Changing a nanobody interface with an excinuclease ABC C subunit domain protein

The nanobody covers a surface of the bacterial excinuclease ABC C subunit domain protein made up of a helix, a neighboring strand and nearby loops. This surface offers a mixture of nonpolar side chains, charged groups and exposed backbone. All structures and effects on binding described here are computed estimates that have not been tested by experiment.

The target sequence is: MYYTYVLESLASGRHYFGHTQNLEERLTRHNSGKVRSTKAFRPWRLIYYEEFATRSEAFQREQFFKTIEGRQWLKGRGIL

The starting nanobody sequence is: QVQLVETGGGLVQPGGSLRLSCTASGFAVGEPSMNWVRQAPGKGLEWLSLISSGSSEISYADSVKGRFTISRDNAKNTLYLQMNSLQPDDTAVYFCARLLTITPGRAGLGESHWGQGTQVTVSS

Backbone model:
């Protein structure tokens, strides 16, 4: 299974969008400082996820969340 | 119901040591990744350390590397932070946290669980 996920920085309120096969492993990588773009804003928490059968679906959903429309979708559901 | 309770804070002189404890209930402390986070007066949250599911990975923030040691005792369902060579800049409320809890299903909100924190004060 693949997951599209949304993180929130507890230090800054910034958001991060990604996809992975393993949510806990990926959050561990963000919080352990192994992802350059998120290291400065640790700690991060997972606030939302969606499960997909394929990587392509999860990737497409991640790209959608990175658009203005995607962020409005997330905000309309109380996620952001 | 998930609960985390931190203990072991207190007043210590510069150069001193403290061991913090975090007792978990409602889940086995060894199953998820567990974190220590602190908040200094008037500052934001600072991530300090994590120990991964099954203890396969341990990681530290640069500011505490070599001075702090994270561990857990699954029999007591307790997470620890051994803090050595404490300095005034380490003064903060210290929290243990589970930063990921998910509900099974195709989509869901993530949850995090925190203790109430324990005060550590380092002053001469």
């Amino acid at each position: 299974m693949y997951y599209t996920y949304v993180l929130e920085s507890l230090a800054s309120g910034r958001h991060y969008f990604g996809h992975t096969q393993n949510l806990e492993e990926r959050l561990t990588r963000h919080n352990s400082g192994k992802v350059r773009s998120t290291k400065a804003f640790r700690p991060w928490r997972l606030i939302y996820y969606e499960e997909f059968a394929t990587r392509s679906e999860a990737f497409q959903r991640e790209q959608f969340f990175k658009t203005i429309e995607g962020r409005q979708w997330l905000k309309g559901r109380g996620i952001l | 119901q998930v609960q985390l309770v931190e203990t072991g804070g207190g007043l210590v002189q510069p150069g001193g040591s403290l061991r913090l404890s975090c007792t978990a209930s409602g889940f086995a402390v060894g199953e998820p990744s567990m974190n220590w986070v602190r908040q200094a007066p008037g500052k934001g949250l600072e991530w300090l350390s994590l120990i991964s599911s099954g203890s396969s990975e341990i990681s530290y923030a640069d500011s505490v590397k070599g001075r702090f040691t994270i561990s857990r005792d699954n029999a007591k369902n307790t997470l620890y932070l051994q803090m050595n060579s404490l300095q005034p800049d380490d003064t903060a409320v210290y929290f243990c946290a589970r930063l990921l809890t998910i509900t099974p299903g195709r989509a869901g909100l993530g949850e995090s669980h925190w203790g109430q924190g324990t005060q550590v004060t380092v002053s001469s």

Residues are numbered sequentially along each chain, without an antibody numbering scheme. The nanobody's first two binding loops, CDR1 and CDR2, meet the target helix, while CDR3 runs along the strand. Each candidate carries one change to the running best, which is initially the starting design.

Changing Gly105 to Val in CDR3 ranks far worse. The glycine only grazes target Tyr49 and Glu51, yet with valine the model finds no reliable binding arrangement. So little direct contact is at stake that the cause may lie in loop shape, since glycine allows backbone angles that other residues adopt poorly.

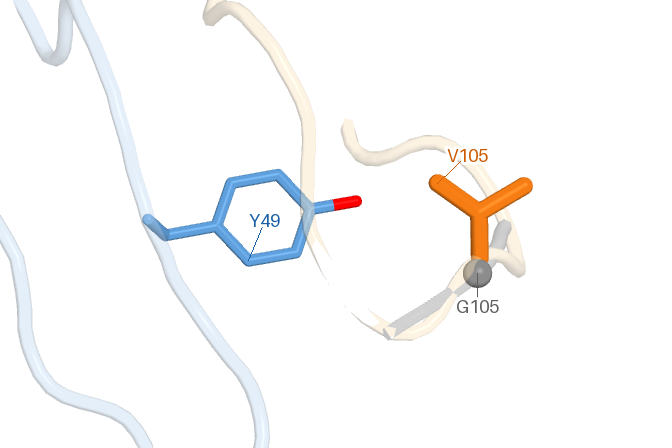
Gly105 to Val is shown near target Tyr49, with the old residue in gray, the new side chain in orange and the target in blue. Each close-up shows one of several predicted models, with close polar atoms joined by dashes; some don't hold up in repeat predictions, and the text doesn't count them.

Ser33 to Asp, in CDR1, leaves predicted affinity about the same. Serine hydrogen bonds to target Glu24 and Thr28, and its backbone also bonds to Glu24. Aspartate keeps the backbone and Thr28 bonds but rests its negative charge against Glu24, and binder Leu100 loses contact with target Leu23. These apparent drawbacks carry no clear penalty, but the change is not kept.

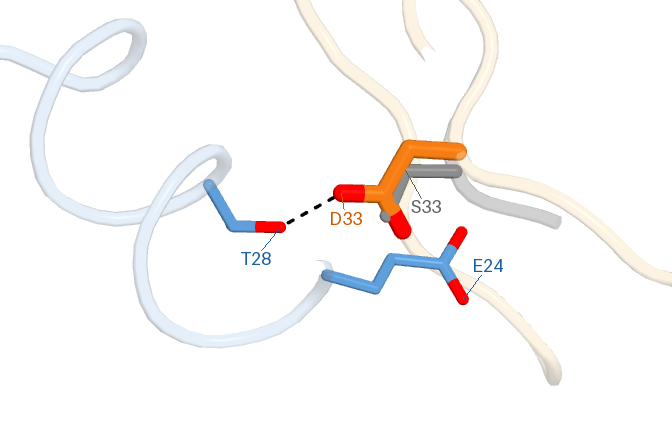
Ser33 to Asp is shown with target Glu24 and Thr28.

With Gly105 to Ile, the candidate is far less likely to bind, by the model. The light contact with target Tyr49 and Glu51 gives way to an uncertain placement of the nanobody. Isoleucine, like valine, branches close to the backbone, and both results suggest that the loop cannot accommodate such a residue here.

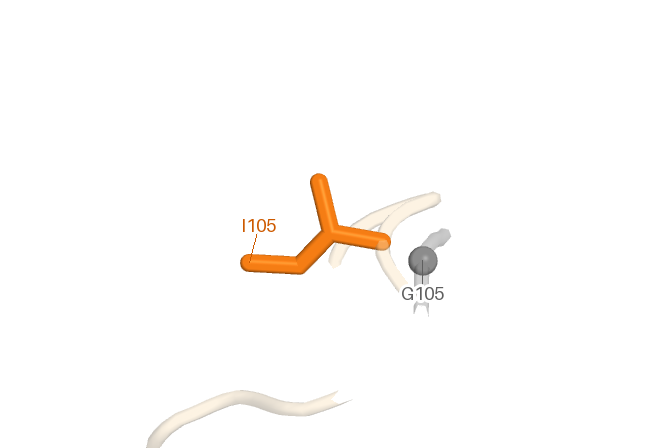
Gly105 to Ile is shown with no target residue close enough to draw.

Ala107 to Ile is predicted to destabilize the complex greatly. The methyl group of this CDR3 alanine lies against target Glu50, whereas isoleucine yields no dependable model of the complex. A larger group may keep the loop from lying close to the strand.

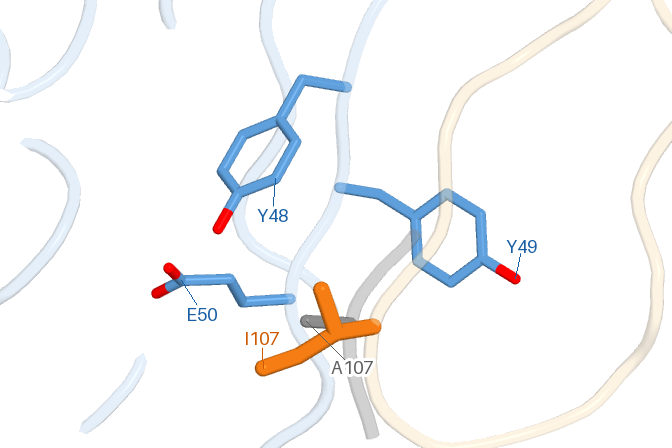
Ala107 to Ile is shown beside target Tyr48, Tyr49 and Glu50.

The modelled interface deteriorates on changing Leu50 to Phe in CDR2. Both side chains sit against target Thr28, but with phenylalanine, binder Ser33 loses its hydrogen bond to that threonine. The rigid ring may disturb the neighboring polar contact while gaining no new partner.

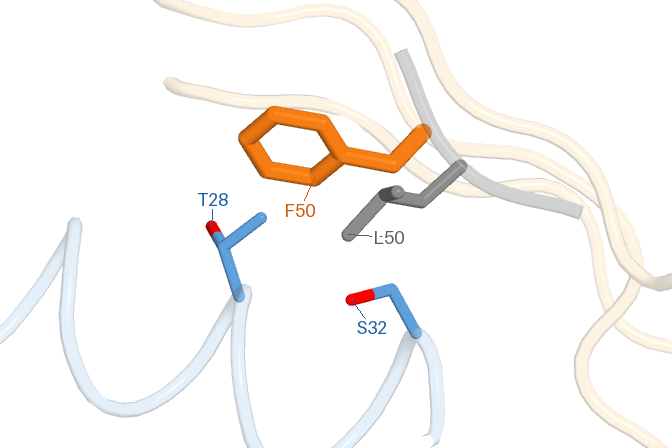
Leu50 to Phe is shown with target Thr28 and Ser32.

Predicted affinity decreases with Ser59 to Arg, also in CDR2. Serine touches target Ser32 and hydrogen bonds to its backbone. Arginine still touches Ser32 but loses the bond and brings a positive charge near target Lys34, while binder Glu57 loses its own bond to Ser32. Repulsion and the broken bonds probably both contribute.

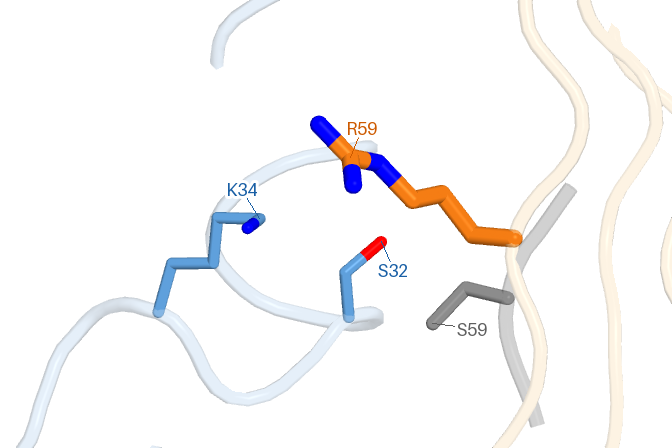
Ser59 to Arg is shown with target Ser32 and Lys34.

Thr103 to Tyr, in CDR3, ranks about level with the running best and is not carried forward. Either residue hydrogen bonds to target Tyr49 through its own backbone, and the added ring gains no contact.

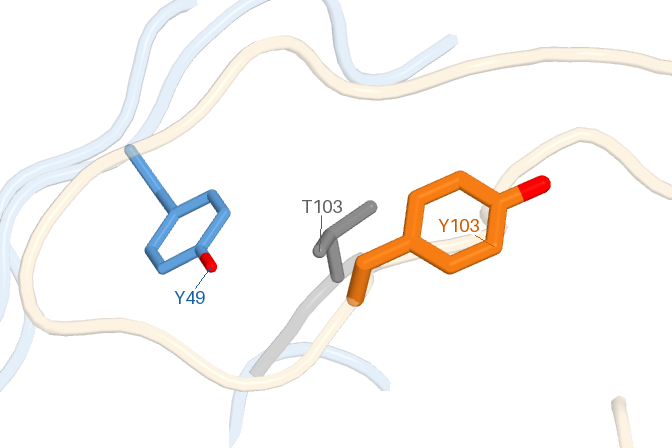
Thr103 to Tyr is shown beside target Tyr49.

Changing Gly108 to Leu makes binding far less likely in the model. This CDR3 glycine forms a backbone-to-backbone hydrogen bond with target Tyr49, and with leucine the nanobody has no well-defined position. Such pairing requires the chains to approach closely in a particular geometry, which a bulky side chain plausibly prevents.

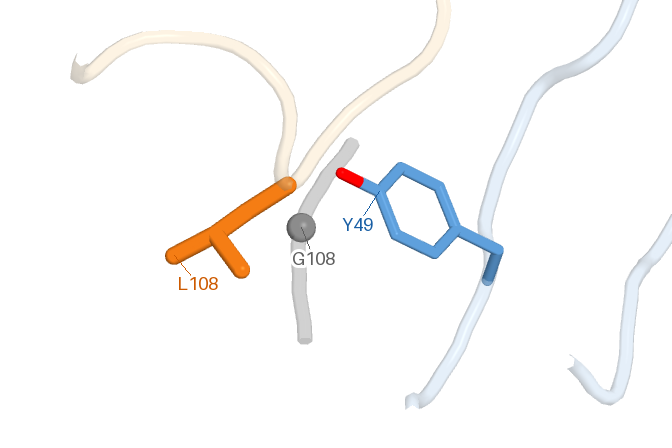
Gly108 to Leu is shown with target Tyr49.

Gly110 to His, further along CDR3, ranks worse. Histidine preserves the backbone pairing with target Ile47 and adds contacts with target Leu46 and Tyr49. Binder Leu109 also gains contact with target Ile79, but binder Ile102 loses Tyr49. The ring seems to make room by shifting its neighbors, so added contacts need not mean a better fit.

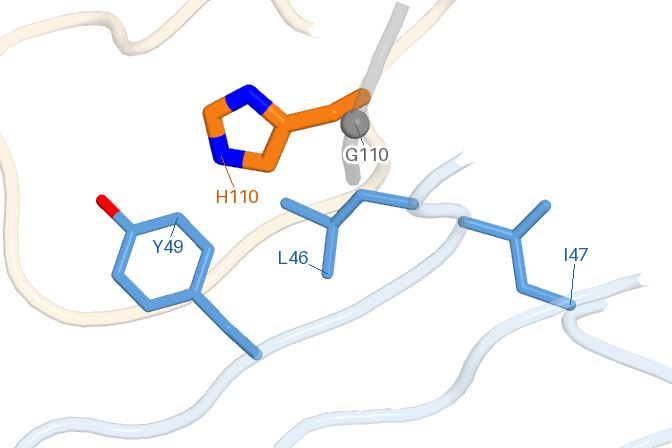
Gly110 to His is shown among target Leu46, Ile47 and Tyr49.

For Gly110 to Met, predicted affinity decreases sharply. Where glycine pairs with the backbone of target Ile47, methionine gives no trustworthy arrangement to inspect. Together with the histidine result, this suggests little room for a large side chain, though the contacts do not explain why methionine fares worse.

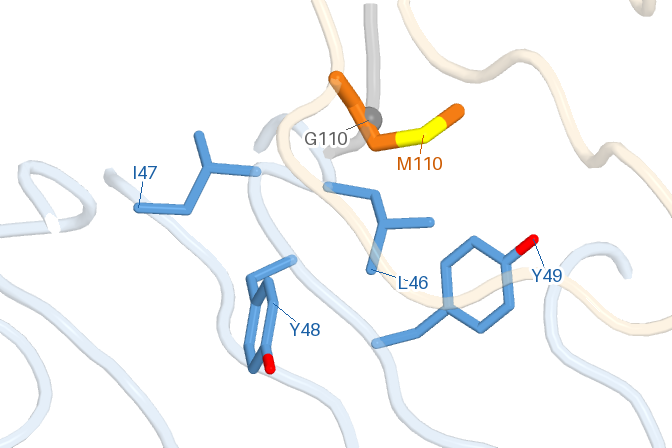
Gly110 to Met is shown with target Leu46, Ile47, Tyr48 and Tyr49.

Ile102 to Thr makes little difference to the ranking, and isoleucine stays. This CDR3 residue lies against target Leu23 and Tyr49, and the smaller, more polar threonine retains only Tyr49. Its contact with Leu23 therefore appears dispensable.

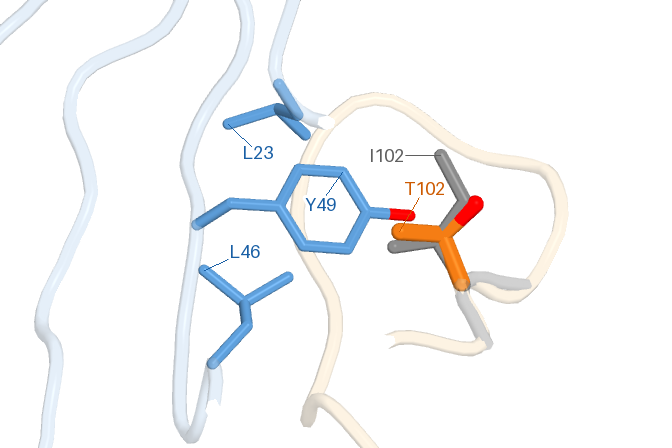
Ile102 to Thr is shown with target Leu23, Leu46 and Tyr49.

Leu109 to Arg is predicted to stabilize the complex, and this candidate becomes the running best. The CDR3 leucine only brushes target Ile47, Tyr48, Tyr49 and Ile79. Arginine rests against Ile79 and hydrogen bonds to the backbone of target Arg77. Its long side chain can combine nonpolar packing with a bond at its tip, which apparently outweighs the loss of the side-chain bond from binder Ser33 to target Glu24.

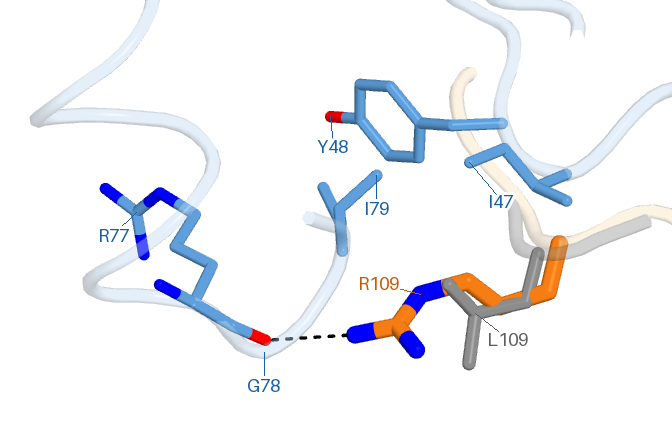
Leu109 to Arg is shown with target Ile47, Tyr48, Arg77, Gly78 and Ile79.

Against the running best, now carrying Arg109, Arg106 to His ranks worse. The backbone pairing of this CDR3 position with target Glu51 persists, and histidine even adds a hydrogen bond to that residue. The contacts do not explain the decline, although giving up a positive charge near target Glu50 and Glu51 could matter.

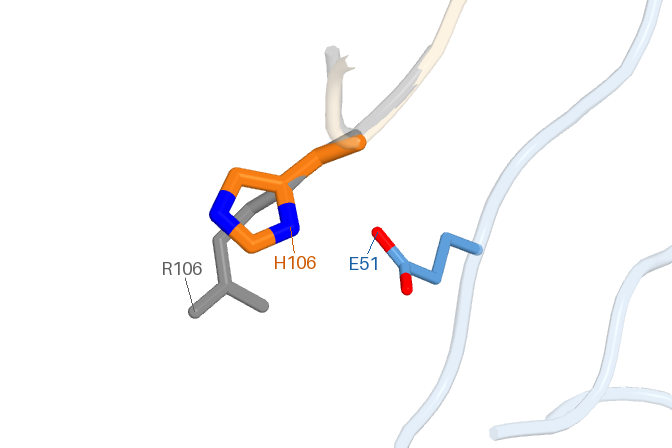
Arg106 to His is shown with target Glu51.

Pro104 to Val lowers predicted affinity. Both residues make only glancing contact with target Tyr49, so the explanation may lie within CDR3, where the proline ring could help hold the loop in shape.

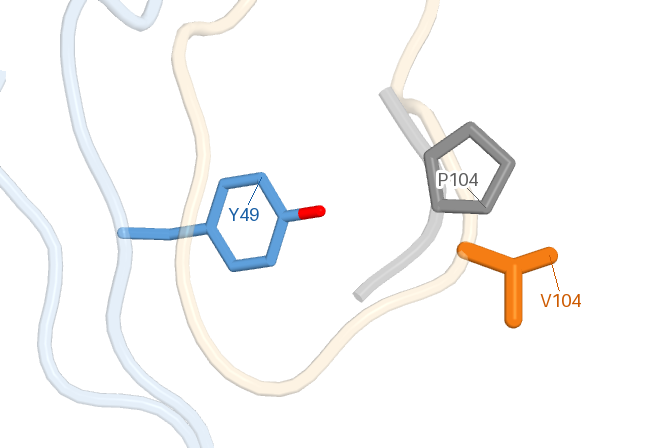
Pro104 to Val is shown near target Tyr49.

When Thr103 to Tyr is made in the presence of Arg109, the modelled interface deteriorates. The backbone hydrogen bond to target Tyr49 remains, leaving no visible cause. The same change is neutral in the starting design, so its effect may depend on the rest of the loop.

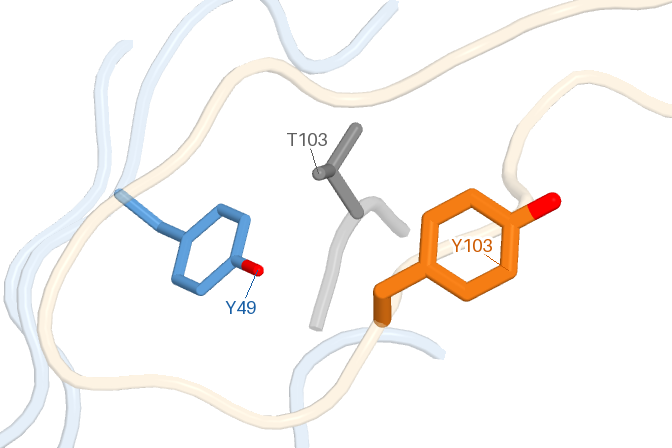
Thr103 to Tyr is shown with target Tyr49.

Gly54 to Arg, in CDR2, leaves the candidate about as likely to bind, by the model, and is not retained. Neither residue makes a lasting contact with the target, so the added charge seems to find no partner.

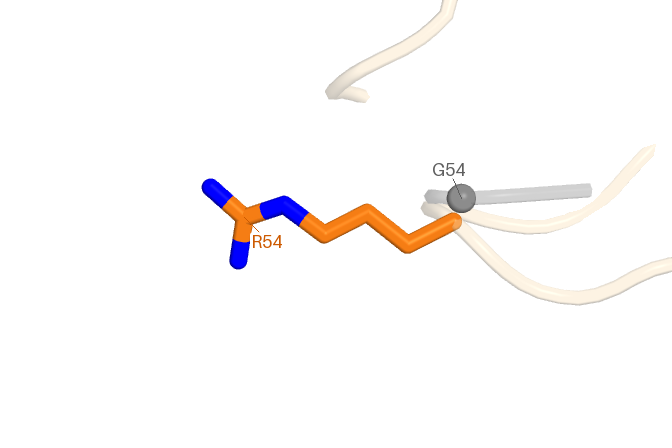
Gly54 to Arg is shown with no target residue near enough to appear.

With Ser33 to Thr, predicted affinity increases, and the change joins Arg109 in the running best. Serine at this stage bonds to target Thr28 through its side chain and to target Glu24 through its backbone. Threonine keeps both and restores the side-chain bond to Glu24. Its extra methyl group may help orient the hydroxyl toward the helix.

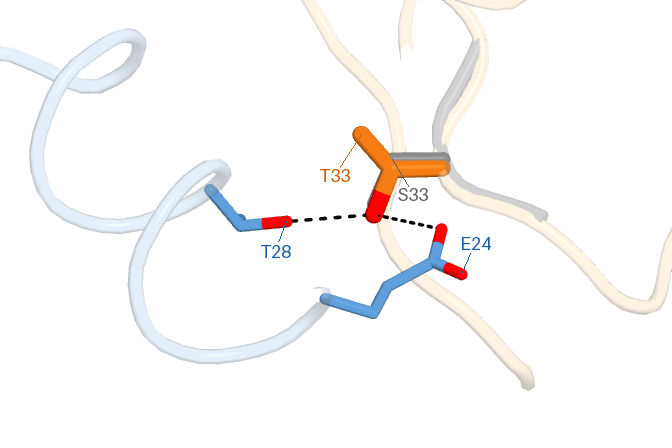
Ser33 to Thr is shown with target Glu24 and Thr28.

Thr103 to Val ranks about the same as this running best and is not adopted. Valine resembles threonine in shape but lacks the hydroxyl, and the backbone bond to target Tyr49 survives. The hydroxyl thus appears to contribute little.

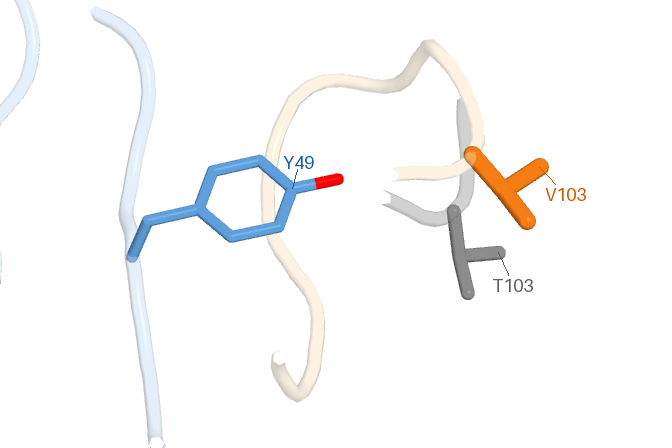
Thr103 to Val is shown beside target Tyr49.

The best design overall combines Leu109 to Arg with Ser33 to Thr. It ranks far better than the starting design, and its interface is predicted with confidence.

Its sequence is: QVQLVETGGGLVQPGGSLRLSCTASGFAVGEPTMNWVRQAPGKGLEWLSLISSGSSEISYADSVKGRFTISRDNAKNTLYLQMNSLQPDDTAVYFCARLLTITPGRAGRGESHWGQGTQVTVSS

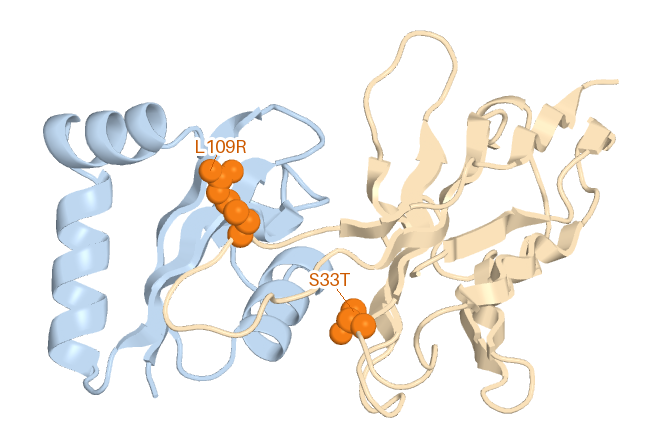
The whole final complex is shown with the target in pale blue, the binder in pale orange and the changed side chains, Thr33 and Arg109, as orange spheres.

Against this target, the predictions favor a CDR3 that follows the strand closely, with the backbones of binder Arg106, Gly108 and Gly110 paired to target Glu51, Tyr49 and Ile47. They favor keeping Gly105, Ala107, Gly108 and Gly110 small, since every larger residue tried there ranks worse. Proline is preferred to valine at binder position 104, and arginine to histidine at 106. Position 103 bonds through its backbone and accepts threonine or valine, while tyrosine is neutral at best. At 109, a long hydrogen bond donor, arginine, reaches target Arg77 and Ile79.

Along the helix, the predictions favor small hydroxyl side chains at binder Thr33 and Ser59, with binder Glu57 forming a salt bridge to target Lys34. They disfavor phenylalanine in place of binder Leu50 and arginine at 59, beside that lysine. The remaining modelled packing comes largely from binder positions left unvaried: Leu100 against target Leu23, Leu27 and Leu46, framework Val37 and Trp47 around target Pro43, and framework Leu45 and Trp114 against target Leu10.